The target is the lysozyme inhibitor LprI N-terminal domain-containing protein from Limnohabitans.

Target sequence: MKTLASVLACLSIAAGAWAQAVDDVPAEIRQQRDALAQERSRINQSHELQATACWQKFAVNDCLAAVRKSKRAQLDPIHQKELAINAQERAWRTRQRDERLQNKASEPGARSEQ

Starting minibinder: ELIEELKKLNREQYKLLDELDDIDRQEEENESESSSEENRRDRRENARKRRRIRKKLNKIRRKIKKVARLLILA

Folding the sequences together gives this model.
Amino acid sequence: MKTLASVLACLSIAAGAWAQAVDDVPAEIRQQRDALAQERSRINQSHELQATACWQKFAVNDCLAAVRKSKRAQLDPIHQKELAINAQERAWRTRQRDERLQNKASEPGARSEQ
Amino acid sequence: ELIEELKKLNREQYKLLDELDDIDRQEEENESESSSEENRRDRRENARKRRRIRKKLNKIRRKIKKVARLLILA
């Protein structure tokens, strides 16, 4: 049975999101970054458990090598998506800077008078 | 005991190899930065870290071979 406490916990998470000083970044970029970070954490935790399980196997070194290979295979696409999100954020910040400079140049009181 | 030492060495090797993978990802992220001086400093620091890790891996690989030979002889 879902309780009102679950709703309150969601509100607390939203308040925590406001504490970040980079909240001017578009919500789509923030949400994608958060989703990738959660997936990366899940992959790390899963493979840590798999590596621990290797301790009980006869061929421990083959088991651990397979876990590492699997971890790399799963993390590589996540990493590439994180790099792409970083590039998207940089492009967005450049557009914001250019827009501010263009707006400042078009304002009568913004220019220095000779 | 040799079996326990072999398991410990394999776990240590796994951790060091995983650390090399982390350094590769961190370096790729750093190379997307625009500052060439920061990137050059980071590359030098990462090269030192990689050399230290590979040296440890060479020692561990030799120990693993030694322990494995002793287990076969027993």

All structures and binding outcomes here are computed predictions, not measurements.

## Design 1: Glu33Met

Given Glu33Met, the model expects better binding than for the starting design. Glu33, on the binder's first helix, has no lasting target contact, whereas methionine rests against target Asn86. Nearby, binder Ser32 gains a hydrogen bond to that asparagine, and binder Glu29 shifts from target Leu83 toward His79 and Glu82. The flexible, nonpolar side chain probably helps by extending the interface. This design becomes the incumbent, the best so far and the basis for further substitutions.

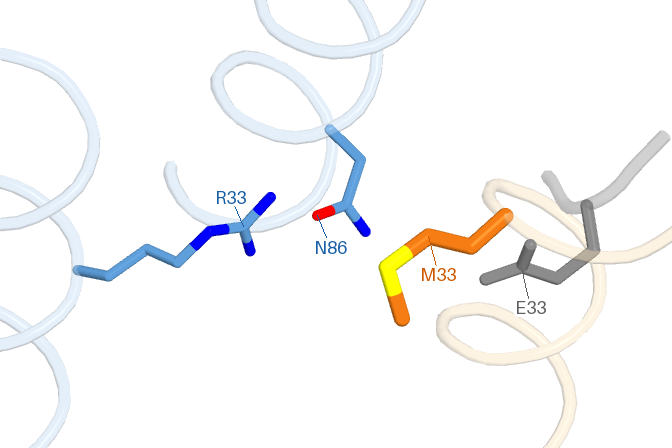
Glu33Met near target Arg33 and Asn86, with the old binder overlaid on the new pose, the old side chain gray, the new one orange and target residues blue. Here and below, any dashes link polar atoms that lie close in one sampled model; the text goes by what most predictions agree on, which may be fewer bonds.

## Design 2: Asn10Thr/Tyr14Trp

Following Asn10Thr/Tyr14Trp, predicted binding is sharply reduced. Threonine keeps Asn10's contact with target Asn61 and adds Leu64. Binder Tyr14 lies against target Ala51, Leu64, Val67 and Arg68; tryptophan loses Val67 and Arg68, although it hydrogen-bonds to the Leu64 backbone. The larger ring may fit this patch poorly, but the effects of the two substitutions cannot be separated.

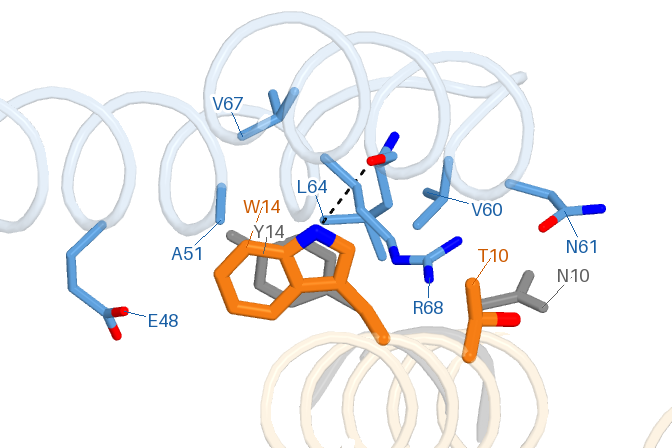
Asn10Thr/Tyr14Trp among target Ala51, Asn61, Leu64, Val67 and Arg68.

## Design 3: Glu29Ile/Ser32Arg

With Glu29Ile/Ser32Arg in place, the binder is predicted to fall far short of the incumbent. Isoleucine still touches target His79 but gives up glutamate's hydrogen bond to it and salt bridge to target Arg40. Arginine trades serine's hydrogen bond to target Asn86 for contact with Leu83, and brings its positive charge close to target Arg90. Repulsion and lost polar bonds could both contribute.

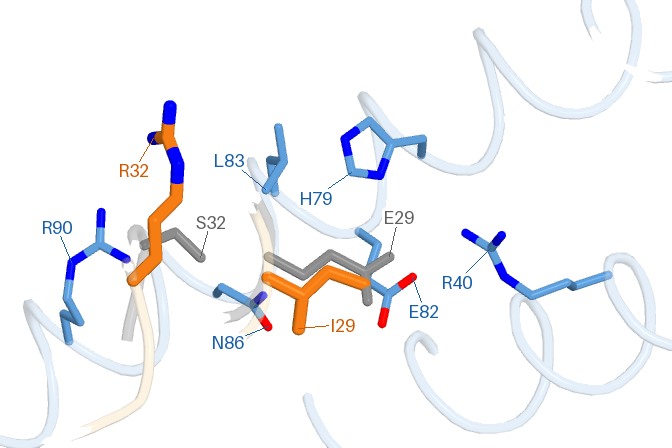
Glu29Ile/Ser32Arg with target Arg40, His79, Leu83, Asn86 and Arg90.

## Design 4: Glu29Leu

Given Glu29Leu, the model expects improved binding. Leucine also gives up the bonds to target Arg40 and His79, but it packs against His79, Glu82 and Leu83 and removes a negative charge from beside Glu82. Binder Met33 additionally reaches target Glu89.

Glutamate's polar bonds thus seem dispensable, which suggests that design 3 suffers from its arginine, the more limited packing of its beta-branched isoleucine, or both. Glu29Leu joins Glu33Met in the incumbent.

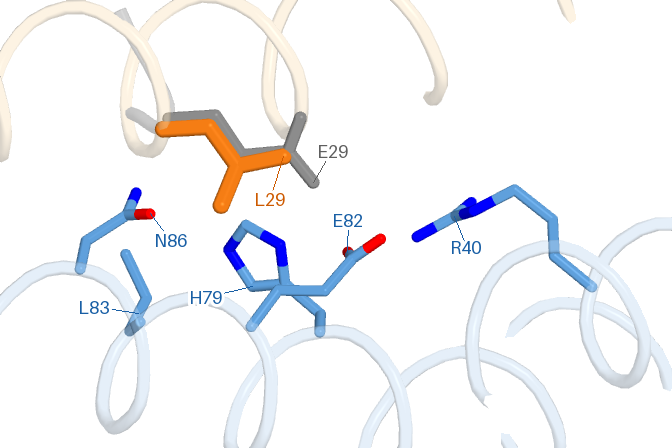
Glu29Leu with target Arg40, His79, Glu82 and Leu83.

## Design 5: Tyr14Gln

Following Tyr14Gln, computed binding drops steeply. Glutamine touches only target Leu64, losing tyrosine's contacts with Ala51, Val67 and Arg68. Because this substitution comes alone, it shows that the position matters. A flexible amide probably cannot replace the broad face that an aromatic ring offers to this largely nonpolar patch.

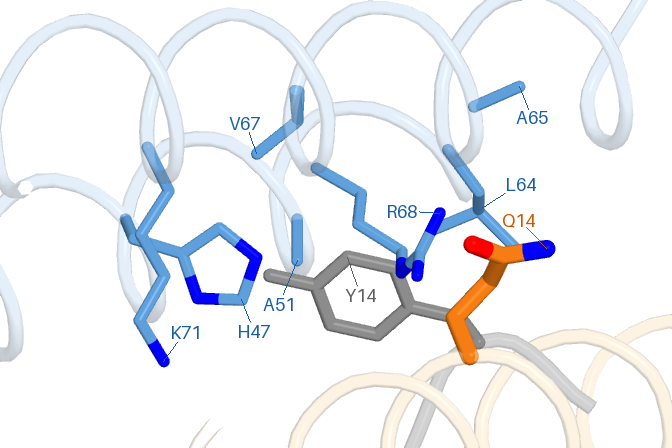
Tyr14Gln among target Ala51, Leu64, Val67 and Arg68.

## Design 6: Ser32Leu

With Ser32Leu in place, the binder roughly matches the incumbent in predicted binding. Leucine loses the hydrogen bond to target Asn86 but meets Ala87, and the backbone hydrogen bond to target Arg90 persists. Binder Leu29 also gains a backbone hydrogen bond to target Asn86. The gains and losses may cancel, and the incumbent keeps Ser32.

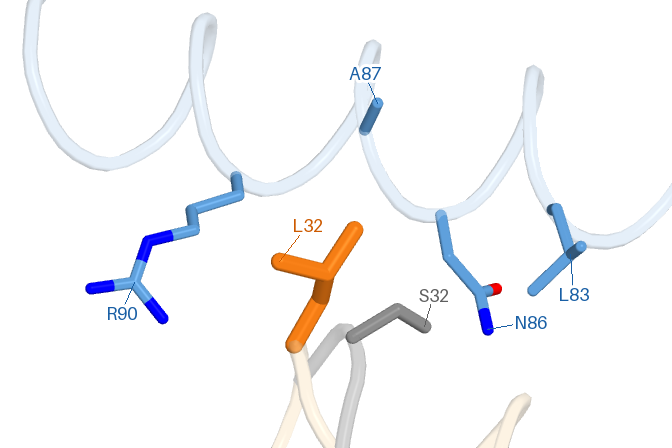
Ser32Leu beside target Leu83, Asn86, Ala87 and Arg90.

## Design 7: Asp18Glu/Glu28Asp

Given Asp18Glu/Glu28Asp, the model expects diminished binding. Both substitutions preserve charge and change length. The longer Glu18 retains the contacts with target Lys71 and adds a salt bridge to Arg68. The shorter Asp28 holds on to target His79 but no longer reaches Leu83, and binder Arg25 loses target Leu75. The lost packing may matter, though either substitution could be responsible.

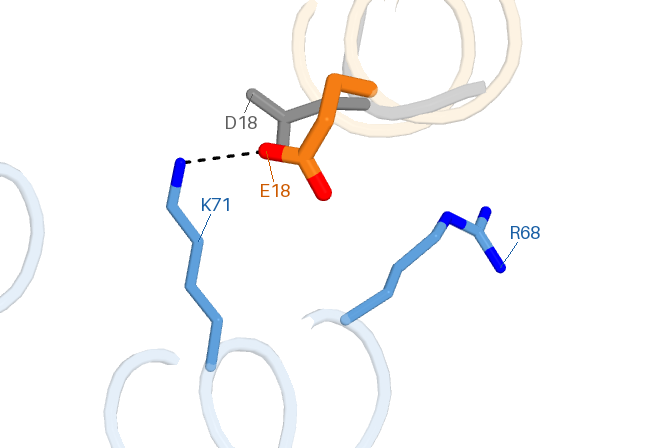
Asp18Glu, from the paired substitution, with target Arg68 and Lys71.

## Design 8: Asp18Glu

Following Asp18Glu alone, predicted binding is again reduced, so this substitution is costly without Glu28Asp. The extra salt bridge to target Arg68 reappears, but binder Asn10 stops packing against target Asn61, as does binder Asp21 against target Arg72. The longer side chain may nudge the helix out of its seat. An added salt bridge has to be weighed against what shifts elsewhere.

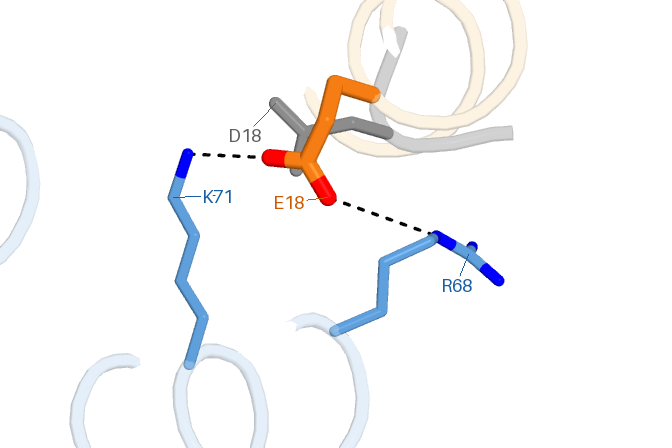
Asp18Glu alone, with target Arg68 and Lys71.

## Design 9: Asn10Asp

With Asn10Asp in place, the binder is expected to bind about as well as the incumbent. Aspartate has nearly the shape of asparagine and sits against the same target residue, Asn61. This contact seems to tolerate a negative charge without benefiting from it, and Asn10 stays.

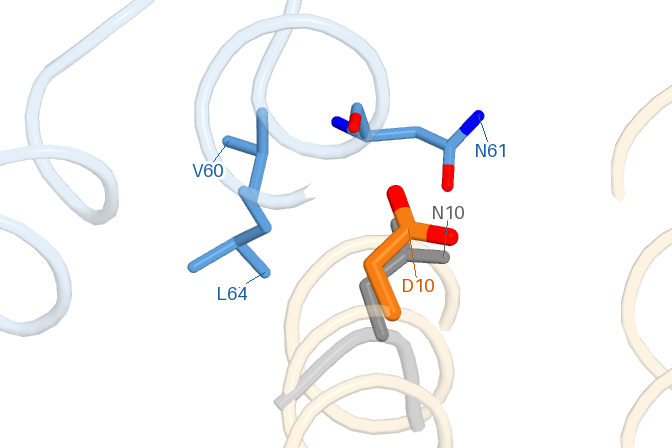
Asn10Asp near target Val60, Asn61 and Leu64.

## Design 10: Lys7Arg

Given Lys7Arg, the model expects essentially unaltered binding. Both long, positive side chains lean on target Val60, but arginine lacks lysine's hydrogen bond to the backbone of target Trp55. That bond may be worth little, as is common where water can compete. The substitution is not kept.

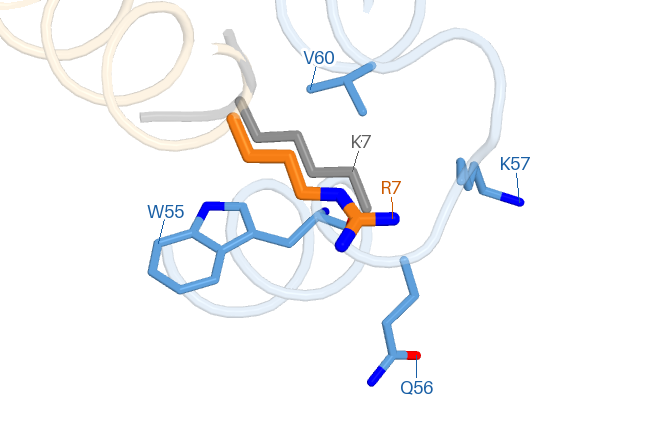
Lys7Arg near target Trp55, Gln56, Lys57 and Val60.

## Design 11: Glu4Thr/Arg11Phe

Following Glu4Thr/Arg11Phe, predicted binding is enhanced. Binder Arg11 contacts only target Trp55, whereas phenylalanine also reaches Ala51 and Leu64, sharing the nonpolar surface used by binder Tyr14 a helical turn away. Glu4 has no stable target contact, and threonine only grazes Trp55. Binder Lys8 also regains the contact with that tryptophan that it has in the starting design.

Burial of the phenyl ring is a plausible explanation, but neither substitution is tested alone. Both pass into the incumbent.

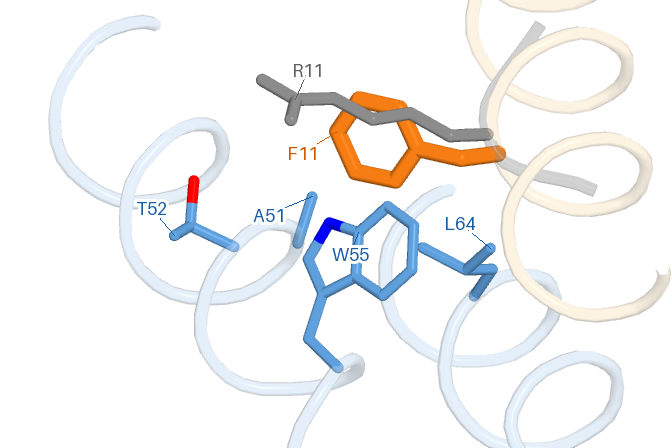
Arg11Phe among target Ala51, Thr52, Trp55 and Leu64.

## Design 12: Asp42Val/Glu45Arg

With Asp42Val/Glu45Arg in place, modelled binding is about level with the incumbent's. Both positions lie on the binder's second helix, and neither holds a target contact before or after. Making this region more positive seems to matter little, and the pair is set aside.

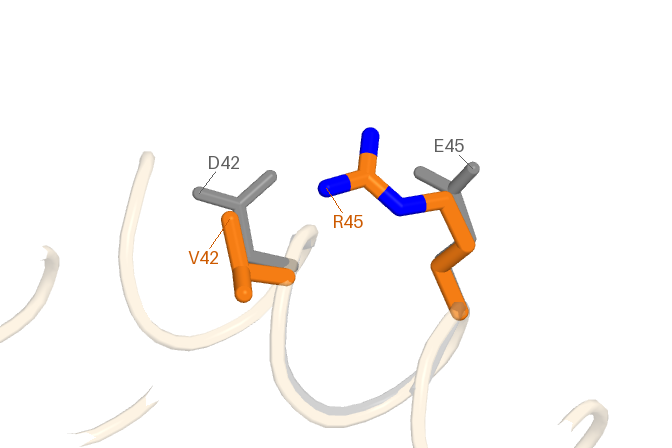
Asp42Val/Glu45Arg, with no target residue near enough to draw.

## Design 13: Lys8Glu

Given Lys8Glu, the model expects much the same binding. Glutamate lies against target Trp55 as lysine does. Since reversing the charge has so little effect, the contact probably relies on the methylene groups that both side chains offer. Lys8 remains.

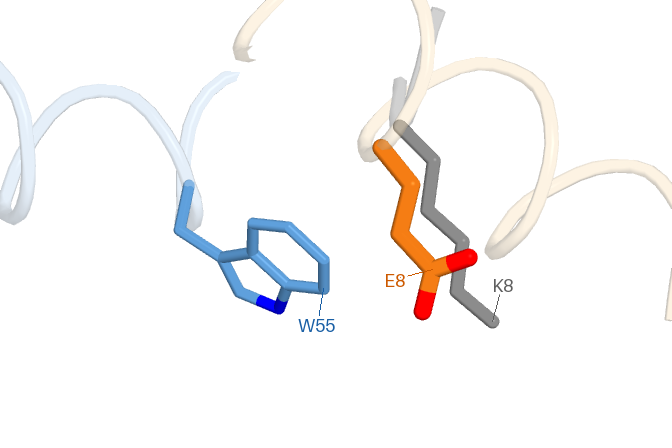
Lys8Glu beside target Trp55.

## Design 14: Glu28Ser

Following Glu28Ser, computed binding is about unchanged. Serine preserves the hydrogen bond to target His79 while shedding glutamate's packing against His79 and Leu83. That packing appears to contribute little, which weakens the idea that losing Leu83 explains design 7. The incumbent retains Glu28.

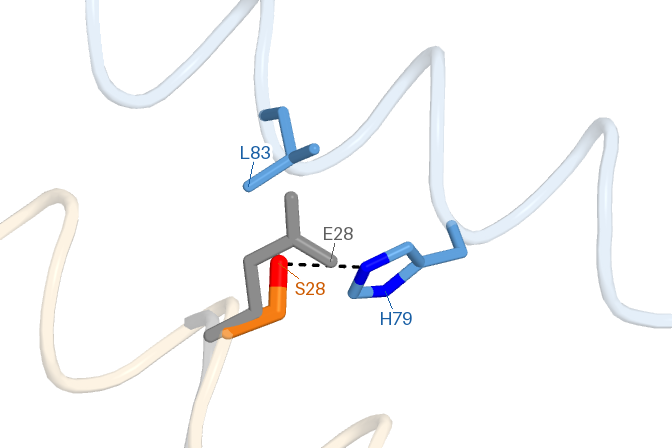
Glu28Ser beside target His79 and Leu83.

## Design 15: Tyr14Gly

With Tyr14Gly in place, the binder is predicted to underperform the incumbent. Glycine loses target Ala51, Leu64 and Val67 and merely brushes Arg68. The disturbance spreads: binder Asp18 shifts its packing from target Lys71 to Arg68, binder Asp21 loses its salt bridge to target Arg68 and its packing against Arg72, and binder Arg25 approaches the like charge of target Arg40. The ring may help position its neighbours, and glycine may also loosen the helix.

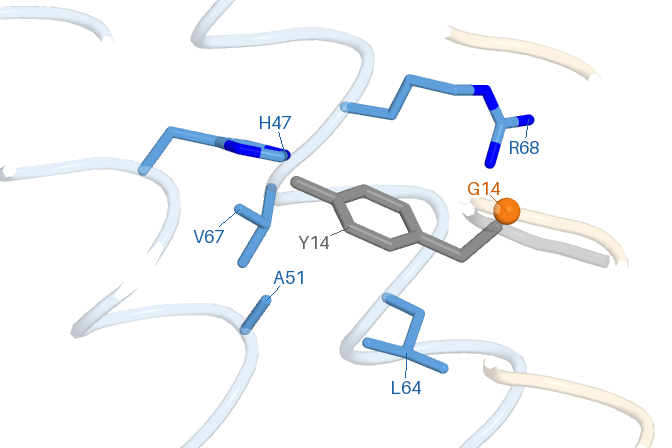
Tyr14Gly among target Ala51, Leu64, Val67 and Arg68.

## Design 16: Asp42Val

Given Asp42Val alone, the model expects no appreciable change in binding. Neither side chain engages the target from the second helix, in agreement with design 12. Valine presumably has no target surface to bury itself against, and it is not carried forward.

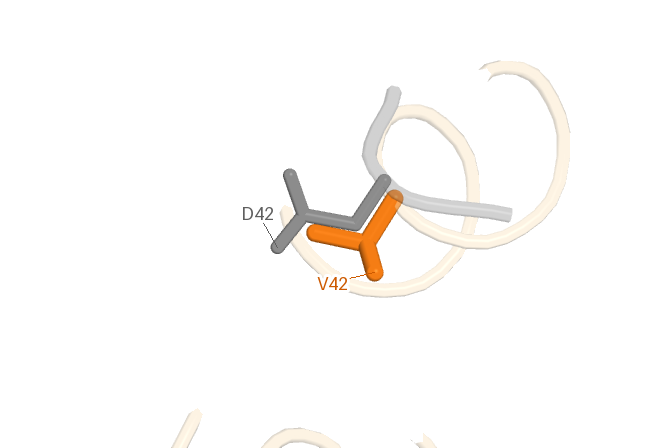
Asp42Val, with no target residue close enough to show.

## Design 17: Glu1Ser

Following Glu1Ser, predicted binding stays about the same. This residue sits in a loop at the binder's N-terminus and makes no persistent target contact in either form. Binder Arg25 comes near target Arg40, a distant change that the local contacts do not explain. The incumbent stands.

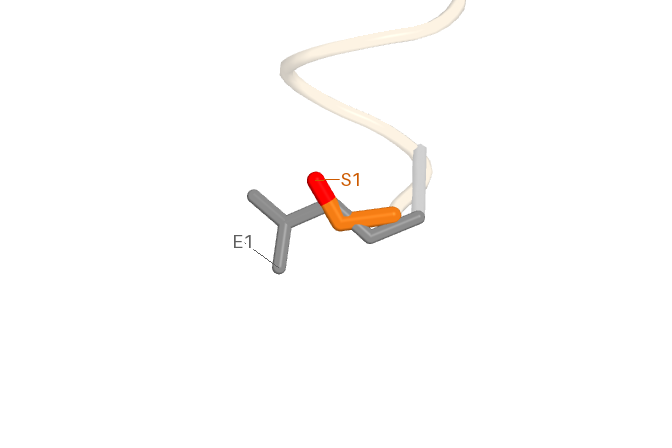
Glu1Ser, with no target residue within drawing distance.

## The overall best design

Design 11 is the best overall. It carries Glu4Thr/Arg11Phe/Glu29Leu/Glu33Met, has a confidently modelled interface, and is predicted to bind far better than the starting design.

Final sequence: ELITELKKLNFEQYKLLDELDDIDRQEELNESMSSSEENRRDRRENARKRRRIRKKLNKIRRKIKKVARLLILA

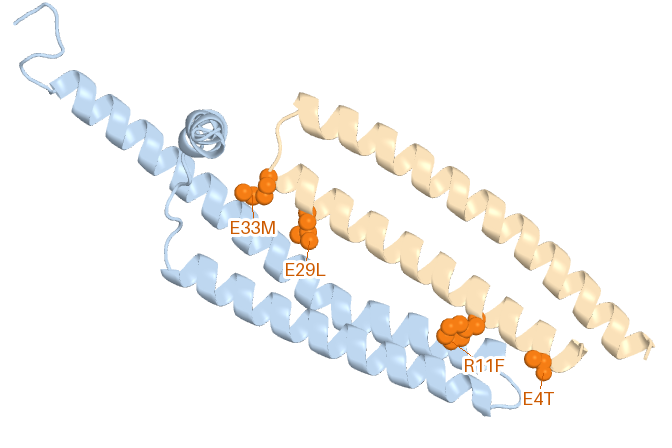
The final complex, with the target pale blue, the binder pale orange and side chains that differ from the start as orange spheres.

## What this target wants from a binder

The predictions favor a long helix with nonpolar packing toward both ends and acidic residues between. Near its beginning, they favor Tyr14 against target Ala51, Leu64, Val67 and Arg68, alongside Phe11 (tested only with Thr4) against target Ala51, Trp55 and Leu64. In the middle, the binder's short Asp18 pairs with target Lys71, and its Asp21, never varied, pairs with target Arg68 and Arg72. At the far end, the model prefers uncharged, hydrophobic side chains to glutamates: Leu29 against target His79, Glu82 and Leu83, and Met33 against target Asn86 and Glu89.

The predictions argue against replacing binder Tyr14 with glutamine or glycine, or lengthening Asp18. They also disfavor Asn10Thr/Tyr14Trp and Glu29Ile/Ser32Arg, the latter placing a positive charge beside target Arg90, though blame within each pair is unresolved. Lys7Arg, Lys8Glu, Asn10Asp, Glu28Ser and Ser32Leu are each tolerated, as are the substitutions tried at the binder's first residue and on its second helix, but none offers a predicted gain.